Q: The target is an endonuclease from Bacteroidota: MPVVFVYALKNDLNSEVYVGMTSELDRRLQEHNKGKNRYTKAFRPWKIFFSESHPDFISARVREKYLKTASGKNWLKKQPGFLS

The starting antibody Fv, numbered sequentially along each chain, is: VH: QVQLVESGGGVVRPGRSLRLSCAASGFTFSDYSMNWVRQAPGKGLEWVAYIFYNGKLKYYRDSVKGRFTISRDDSKNTLYLQMNSLRTEDTAVYYCAREHNPDPEEPDFDYGMDVWGLGTTVTVSS VL: DIVMTQSPLSLSVTPGEPASISCRSSQSVVDDGGDSRLDWYLQKPGHSPQLLIYLASNRFSGVPDRFSGSGSGTEYTLKISRVEAEDVGVYYCMQSLDDKNTFGQGTKLEIK

This is the structural model for those sequences.
Amino acid sequence: MPVVFVYALKNDLNSEVYVGMTSELDRRLQEHNKGKNRYTKAFRPWKIFFSESHPDFISARVREKYLKTASGKNWLKKQPGFLS
Amino acid sequence: QVQLVESGGGVVRPGRSLRLSCAASGFTFSDYSMNWVRQAPGKGLEWVAYIFYNGKLKYYRDSVKGRFTISRDDSKNTLYLQMNSLRTEDTAVYYCAREHNPDPEEPDFDYGMDVWGLGTTVTVSS
Amino acid sequence: DIVMTQSPLSLSVTPGEPASISCRSSQSVVDDGGDSRLDWYLQKPGHSPQLLIYLASNRFSGVPDRFSGSGSGTEYTLKISRVEAEDVGVYYCMQSLDDKNTFGQGTKLEIK
């Protein structure tokens, strides 16, 4: 079964974190950096600093929704990939 | 059943204010970017404003920028349009519209407006 | 602003015959990923608009296959292979490439 990734993006322009989900990380990153999402387009370029795999869409969606909250984004900003 | 219902329209004099509401039901409102689109009597469609689903990005047509404010309250499943300093050229039916998410398993991108309300009428006249 | 120009503005069609509506943009509406940010809508008399086509060529769910969209860059076309009575209304293209969405002026389709 294909895995679903929950991922987080950072940029060099501000401290914003964008959280999403996808079945293919490299394609999704390219889509953000090519301006397909109106929000992330404004702060390009982005890079993935966090990802975790999930066995299905439902578990990924629950995690994605948590990580989109203020608490979830604060947790993400403490991850090693964000600080480097 | 997915539904959008606009309210708050009315007849007002130039320079006055109105607030439009759009009540959403039948879907997870907080997942969707939203638009206001208007149509003057006998005229074509005119996009007015956009709000991204996280509430942090808003766009306006130039003729309403500085006068209109789009906002959302996800706890009430409601989209708003605050219209200040109304002008006669703002007279129209105002629709709210939901952005289309063609792949709910990869929800980051929306294309087109798939659900529209029935509209609420705003008339600005002296 | 990206200006969207439709032609014709009015169209009278015999039932069962094809129809074609064009939409020209003042600049390319293709994003960096190669997607044409161009949608088509139909507004039937007395109704709210409904989505027909998104990303230039993708039929929205439930739209009959007699509707098709094509084009690239600045020129786009909506085709109806065999017009039916329920196709009457005003057709709009809309671009969503830049910060501001813009509609074409509309094409009224009537049955003769």

A: All structures and binding changes here are computed predictions, not experimental observations.

Q: What comes of HC Glu105Tyr with HC Pro107Met? In CDR-H3, Glu105 rests against target Phe57, and Pro107 against target Met21.

A: The mutant ranks higher, so both edits carry forward. HC Tyr105 keeps target Phe57, adds Val4 and hydrogen-bonds through its backbone to Arg28, while HC Met107 lies against target Arg61. An aromatic ring may suit this nonpolar patch better than a carboxylate, but neither edit can be credited alone.

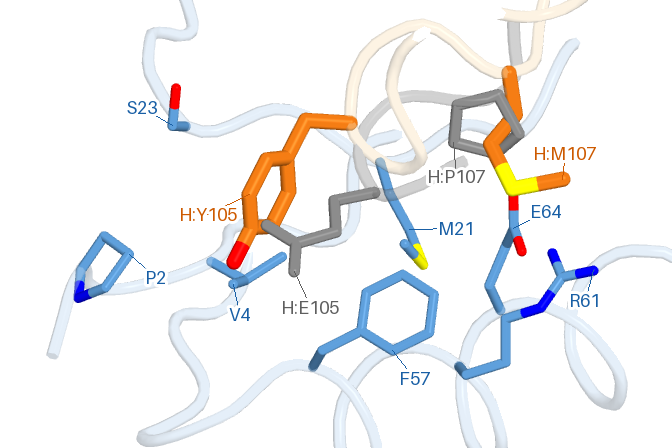
HC Glu105Tyr and Pro107Met near target Val4, Met21, Phe57 and Arg61, with old side chains gray, new ones orange and target residues blue. The close-ups each come from a single predicted structure, whose polar contacts are dashed; only those that persist from model to model count as bonds in the text.

Q: What about HC Leu57Gly with HC Glu106Asp? Leu57, in CDR-H2, sits against target Arg38 and Tyr39, and Glu106 forms salt bridges with target Arg27 and Arg28.

A: Predicted affinity is lower than for the best design so far, so both are dropped. Glycine only grazes target Tyr39, and aspartate bridges to Arg28 alone. Lost packing and shorter reach could each contribute.

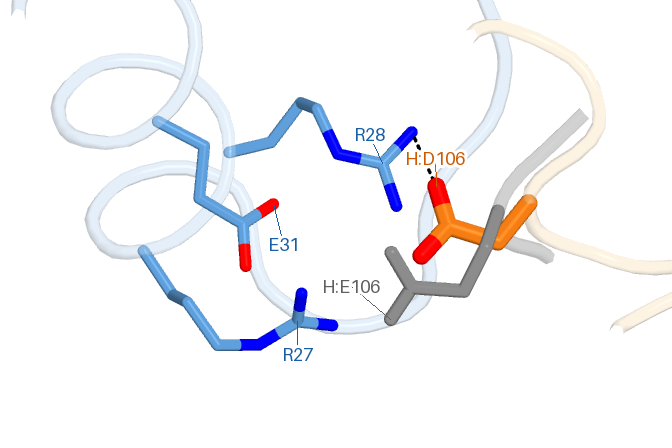
HC Glu106Asp beside target Arg27, Arg28 and Glu31.

Q: And HC Glu106Asp with HC Asp110Pro and LC Asp99Glu? Glu106 holds those two arginines, while HC Asp110 brushes target Arg38 and LC Asp99 brushes target Lys41.

A: This is a large predicted loss, and none is kept. HC Asp106 bridges only to target Arg27, and the other new residues make no lasting contact. Aspartate again seems too short to hold both arginines, though proline may also distort the loop.

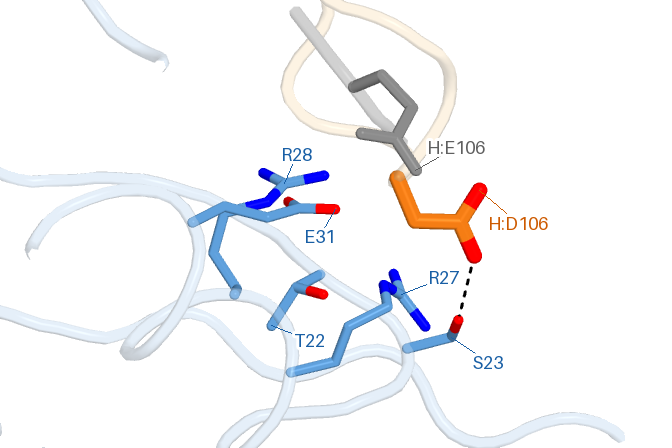
HC Glu106Asp among target Thr22, Ser23, Arg27, Arg28 and Glu31.

Q: How does HC Thr28Val fare? This CDR-H1 threonine just reaches target Lys65.

A: Predicted affinity is about unchanged, and threonine stays. Valine has no stable target contact, suggesting that this position contributes little.

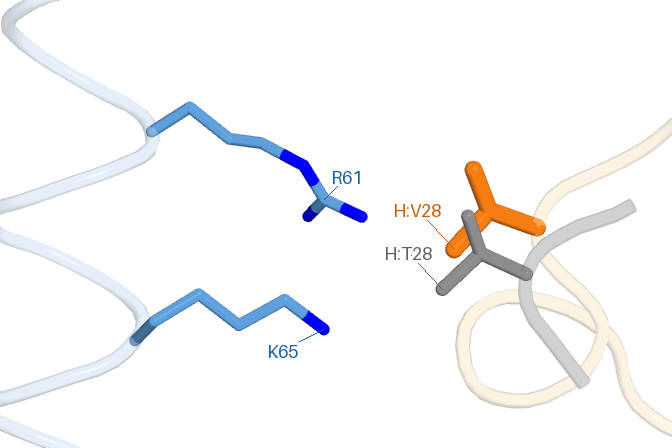
HC Thr28Val near target Arg61 and Lys65.

Q: What about HC Lys56Phe with LC Asn101Ala? Lys56 lies against target Tyr39, close to the like charge of target Lys73. Asn101, in CDR-L3, hydrogen-bonds to target Arg38.

A: The mutant is less likely to bind, by the model, and is set aside. Phenylalanine only skims target Tyr39, and alanine cannot make the bond to Arg38. Those losses may outweigh any relief of charge repulsion.

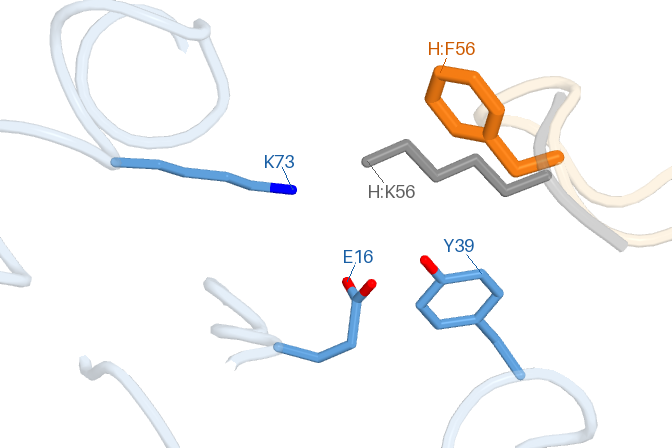
HC Lys56Phe with target Glu16, Tyr39 and Lys73.

Q: What happens with HC Phe52Tyr, HC Tyr53Asp and LC Arg37Trp together? Phe52 nestles among target Tyr18, Asn37 and Tyr39; Tyr53 hydrogen-bonds to target Tyr18 and Lys68; and LC Arg37 grazes target Lys36.

A: They are expected to enhance affinity, and all carry forward. HC Tyr52 keeps its packing and adds hydrogen bonds to target Tyr18 and Asn37. LC Trp37 lies against target Lys36, while HC Asp53 loses steady contact. The added hydroxyl and the removal of a positive charge beside a lysine are plausible benefits, but their shares are unknown.

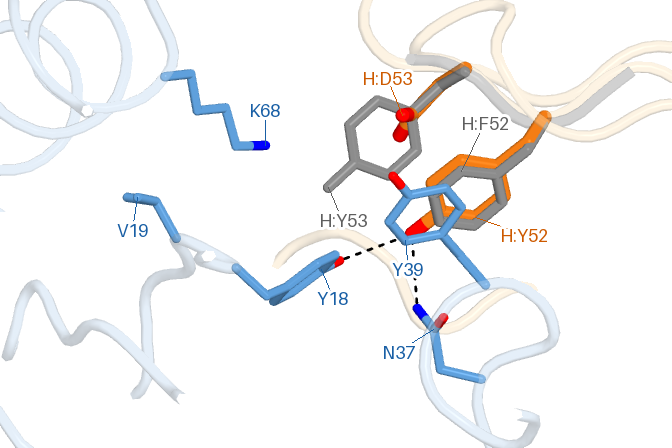
HC Phe52Tyr and Tyr53Asp near target Tyr18, Asn37, Tyr39 and Lys68.

Q: And LC Ser96Arg? The backbone of this CDR-L3 serine hydrogen-bonds to target Arg38.

A: It ranks far lower, so serine stays. The bond disappears, as do those from HC Glu106 to target Thr22 and Ser23. A bulky cation probably fits poorly beside the target's arginine.

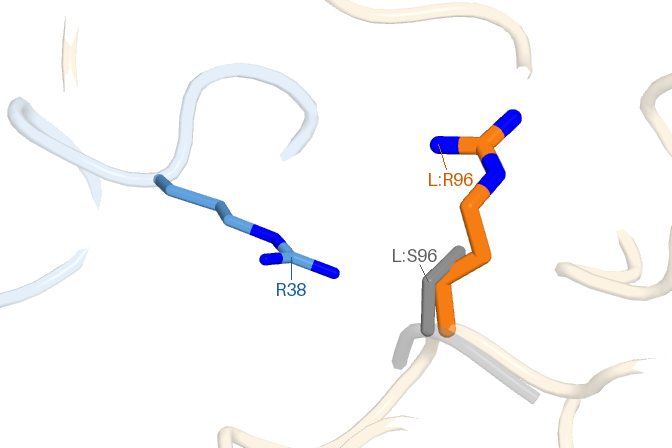
LC Ser96Arg beside target Arg38.

Q: What about HC Met107Pro, restoring the starting residue? Methionine now touches target Phe57 and bonds through its backbone to target Arg28.

A: That is a predicted gain, giving a new best design so far. Proline settles against target Met21 again, and HC Asp31 gains a salt bridge to target Lys65. The ring may steady CDR-H3. This hints that HC Tyr105 drove the first mutant's gain, although other residues have since changed.

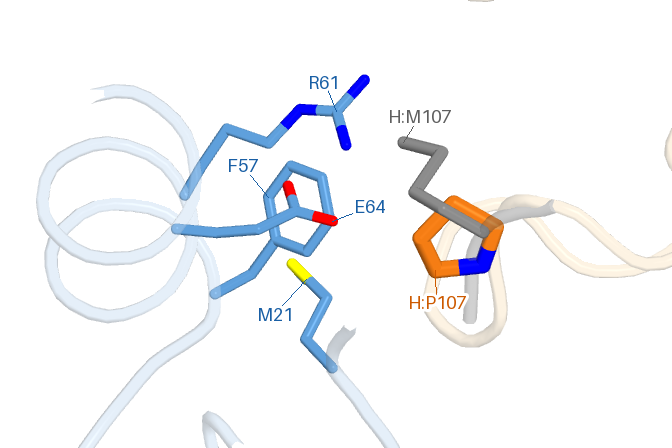
HC Met107Pro among target Met21, Phe57, Arg61 and Glu64.

Q: How do HC Ser30Thr and HC Tyr105Leu fare together? Ser30, in CDR-H1, lightly contacts target Lys65, and Tyr105 leans on target Phe57.

A: Predicted affinity is lower, and neither is kept. Threonine gains a hydrogen bond to target Lys65 and leucine still meets Phe57, so the contacts do not explain the drop.

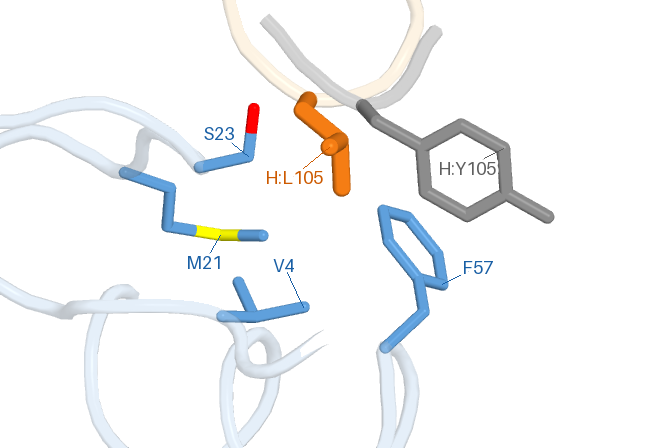
HC Tyr105Leu near target Val4, Met21, Ser23 and Phe57.

Q: What does LC Asp98Leu do? This CDR-L3 aspartate uses its backbone to hydrogen-bond to target Arg38.

A: It is expected to reduce affinity greatly and is discarded. Leucine finds no steady contact, the binding pose moves, and HC Pro107 leaves target Met21. Aspartate may support the loop's shape or complement the nearby positive charge.

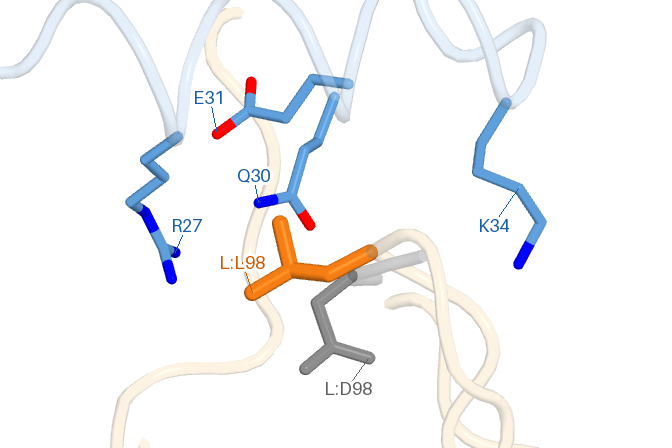
LC Asp98Leu, with the old binder overlaid on the new pose, near target Arg27, Gln30, Glu31 and Lys34.

Q: What about HC Asn54Tyr, HC Phe109Leu and LC Asn101Ser? Asn54 touches target Tyr39; Phe109 is tucked among target Arg28, Glu31, His32, Lys36 and Asn37; and LC Asn101 bonds to target Arg38.

A: The mutant ranks far lower and is dropped. HC Tyr54 packs broadly and bonds to the backbone of target Val17, Tyr18 and Val19, and serine preserves the Arg38 bond. HC Leu109, however, only brushes target Arg28. Losing the phenyl ring's packing probably outweighs the new contacts.

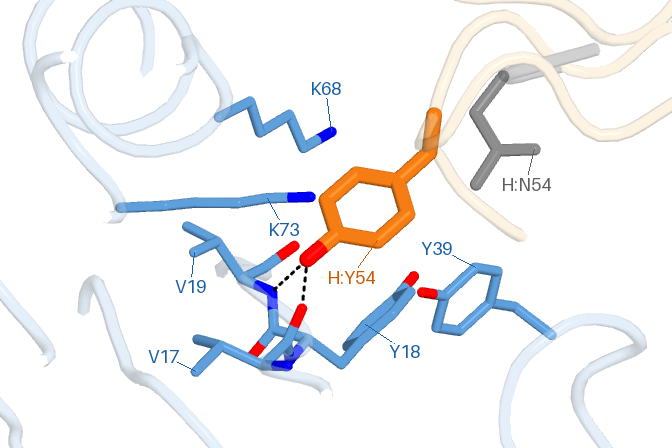
HC Asn54Tyr with target Val17, Tyr18, Val19, Tyr39, Lys68 and Lys73.

Q: And LC Asp31Thr? This CDR-L1 aspartate forms a salt bridge with target Lys36.

A: The mutant is far less likely to bind, by the model, so aspartate stays. Threonine makes no lasting contact, the antibody repositions, and LC Asp98 loses its bond to target Arg38. The charge pair appears to anchor the light chain.

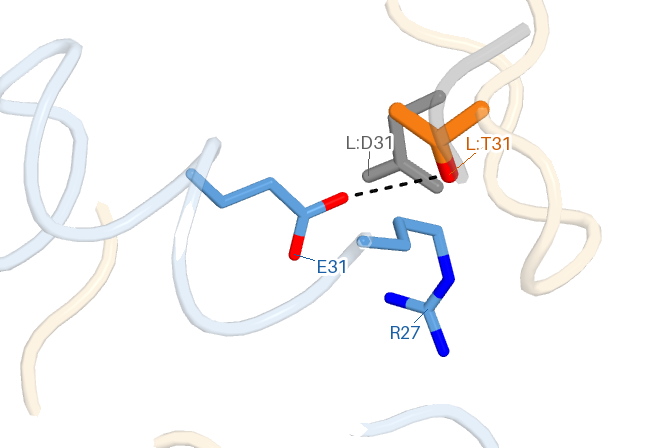
LC Asp31Thr, with the old binder overlaid on the new pose, near target Arg27 and Glu31.

Q: What comes of HC Leu57Glu, at the leucine lying against target Arg38 and Tyr39?

A: Predicted affinity is far lower, and leucine is retained. No reliable bound arrangement emerges, so new contacts cannot be read. Together with the glycine mutant, this suggests a need for nonpolar bulk, even beside an arginine.

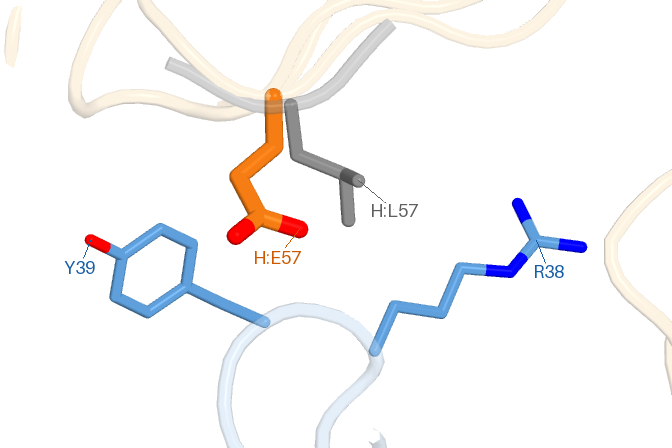
HC Leu57Glu, overlaid on the earlier design's pose, beside target Arg38 and Tyr39.

Q: How about HC Asn54Ile with HC Phe109Tyr? Asn54 meets target Tyr39, and Phe109 fills the site around target His32.

A: The pair gives a large predicted loss and is not kept. Isoleucine touches target Lys68. Tyrosine hydrogen-bonds to target Arg27 and Glu31 but gives up His32, Lys36 and Asn37. Its hydroxyl may pull the ring out of place, though the isoleucine could also be responsible.

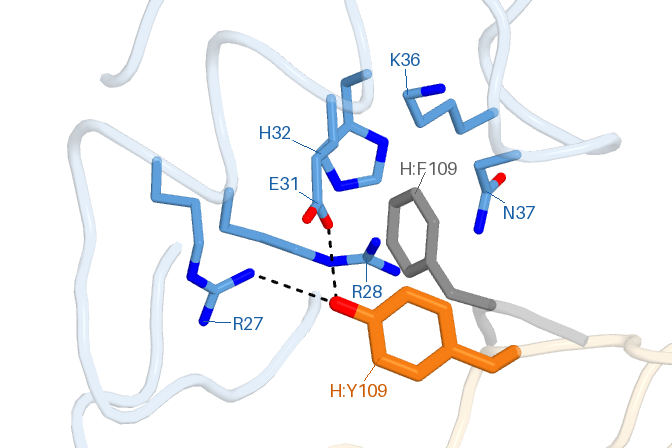
HC Phe109Tyr among target Arg27, Arg28, Glu31, His32, Lys36 and Asn37.

Q: And HC Asp110Tyr? This CDR-H3 aspartate now has no steady target contact.

A: It ranks higher and is kept. Tyrosine has no steady contact either, and LC Asp99 loses a salt bridge to target Lys41, so the contacts leave the gain unexplained.

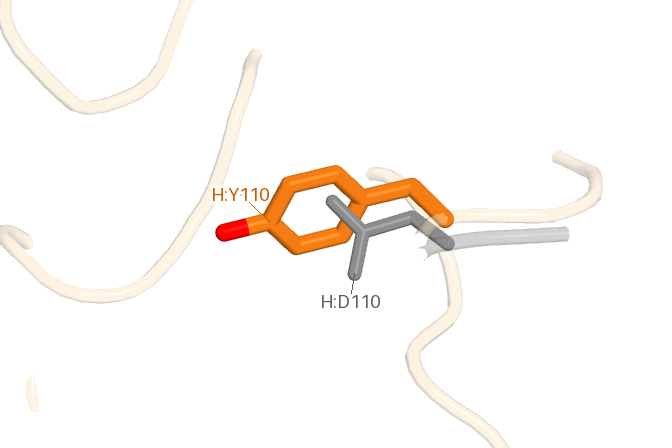
HC Asp110Tyr, with no target residue close enough to show.

Q: Which design is best overall?

A: The one carrying HC Phe52Tyr, Tyr53Asp, Glu105Tyr and Asp110Tyr, plus LC Arg37Trp. It ranks far higher than the start and has a confidently predicted interface: VH: QVQLVESGGGVVRPGRSLRLSCAASGFTFSDYSMNWVRQAPGKGLEWVAYIYDNGKLKYYRDSVKGRFTISRDDSKNTLYLQMNSLRTEDTAVYYCAREHNPDPYEPDFYYGMDVWGLGTTVTVSS VL: DIVMTQSPLSLSVTPGEPASISCRSSQSVVDDGGDSWLDWYLQKPGHSPQLLIYLASNRFSGVPDRFSGSGSGTEYTLKISRVEAEDVGVYYCMQSLDDKNTFGQGTKLEIK

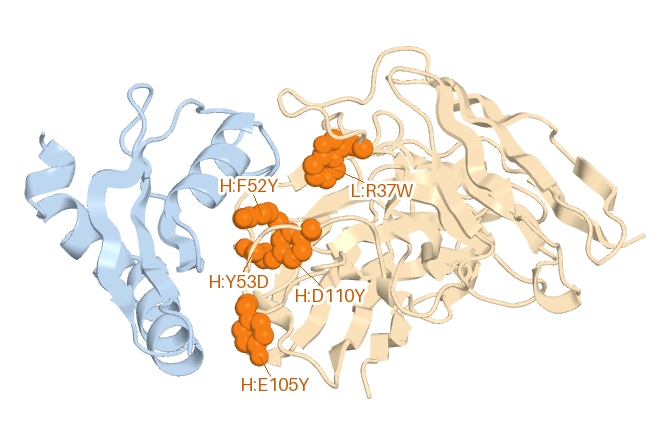
The final complex, with the target pale blue, the binder pale orange and side chains that differ from the start as orange spheres.

Q: What does this target want from a binder?

A: The predictions favor acids placed to meet its basic residues: HC Glu106, long enough to reach both target Arg27 and Arg28, and LC Asp31 at target Lys36. They also favor rings: HC Phe109 by target His32, HC Pro107 on target Met21 and HC Tyr105 on target Phe57. HC Tyr52, bonding to target Tyr18 and Asn37, and LC Trp37, against target Lys36, fit this pattern, though the evidence for these aromatics comes from combined edits. Around target Arg38, the favored set is nonpolar HC Leu57, small LC Ser96, LC Asp98 and hydrogen-bonding LC Asn101.

The predictions disfavor shortening HC Glu106, replacing HC Phe109, neutralizing LC Asp31 or Asp98, and putting glutamate at HC 57 or arginine at LC 96. Extra hydrogen bonds elsewhere do not appear to make up for losing the central packing.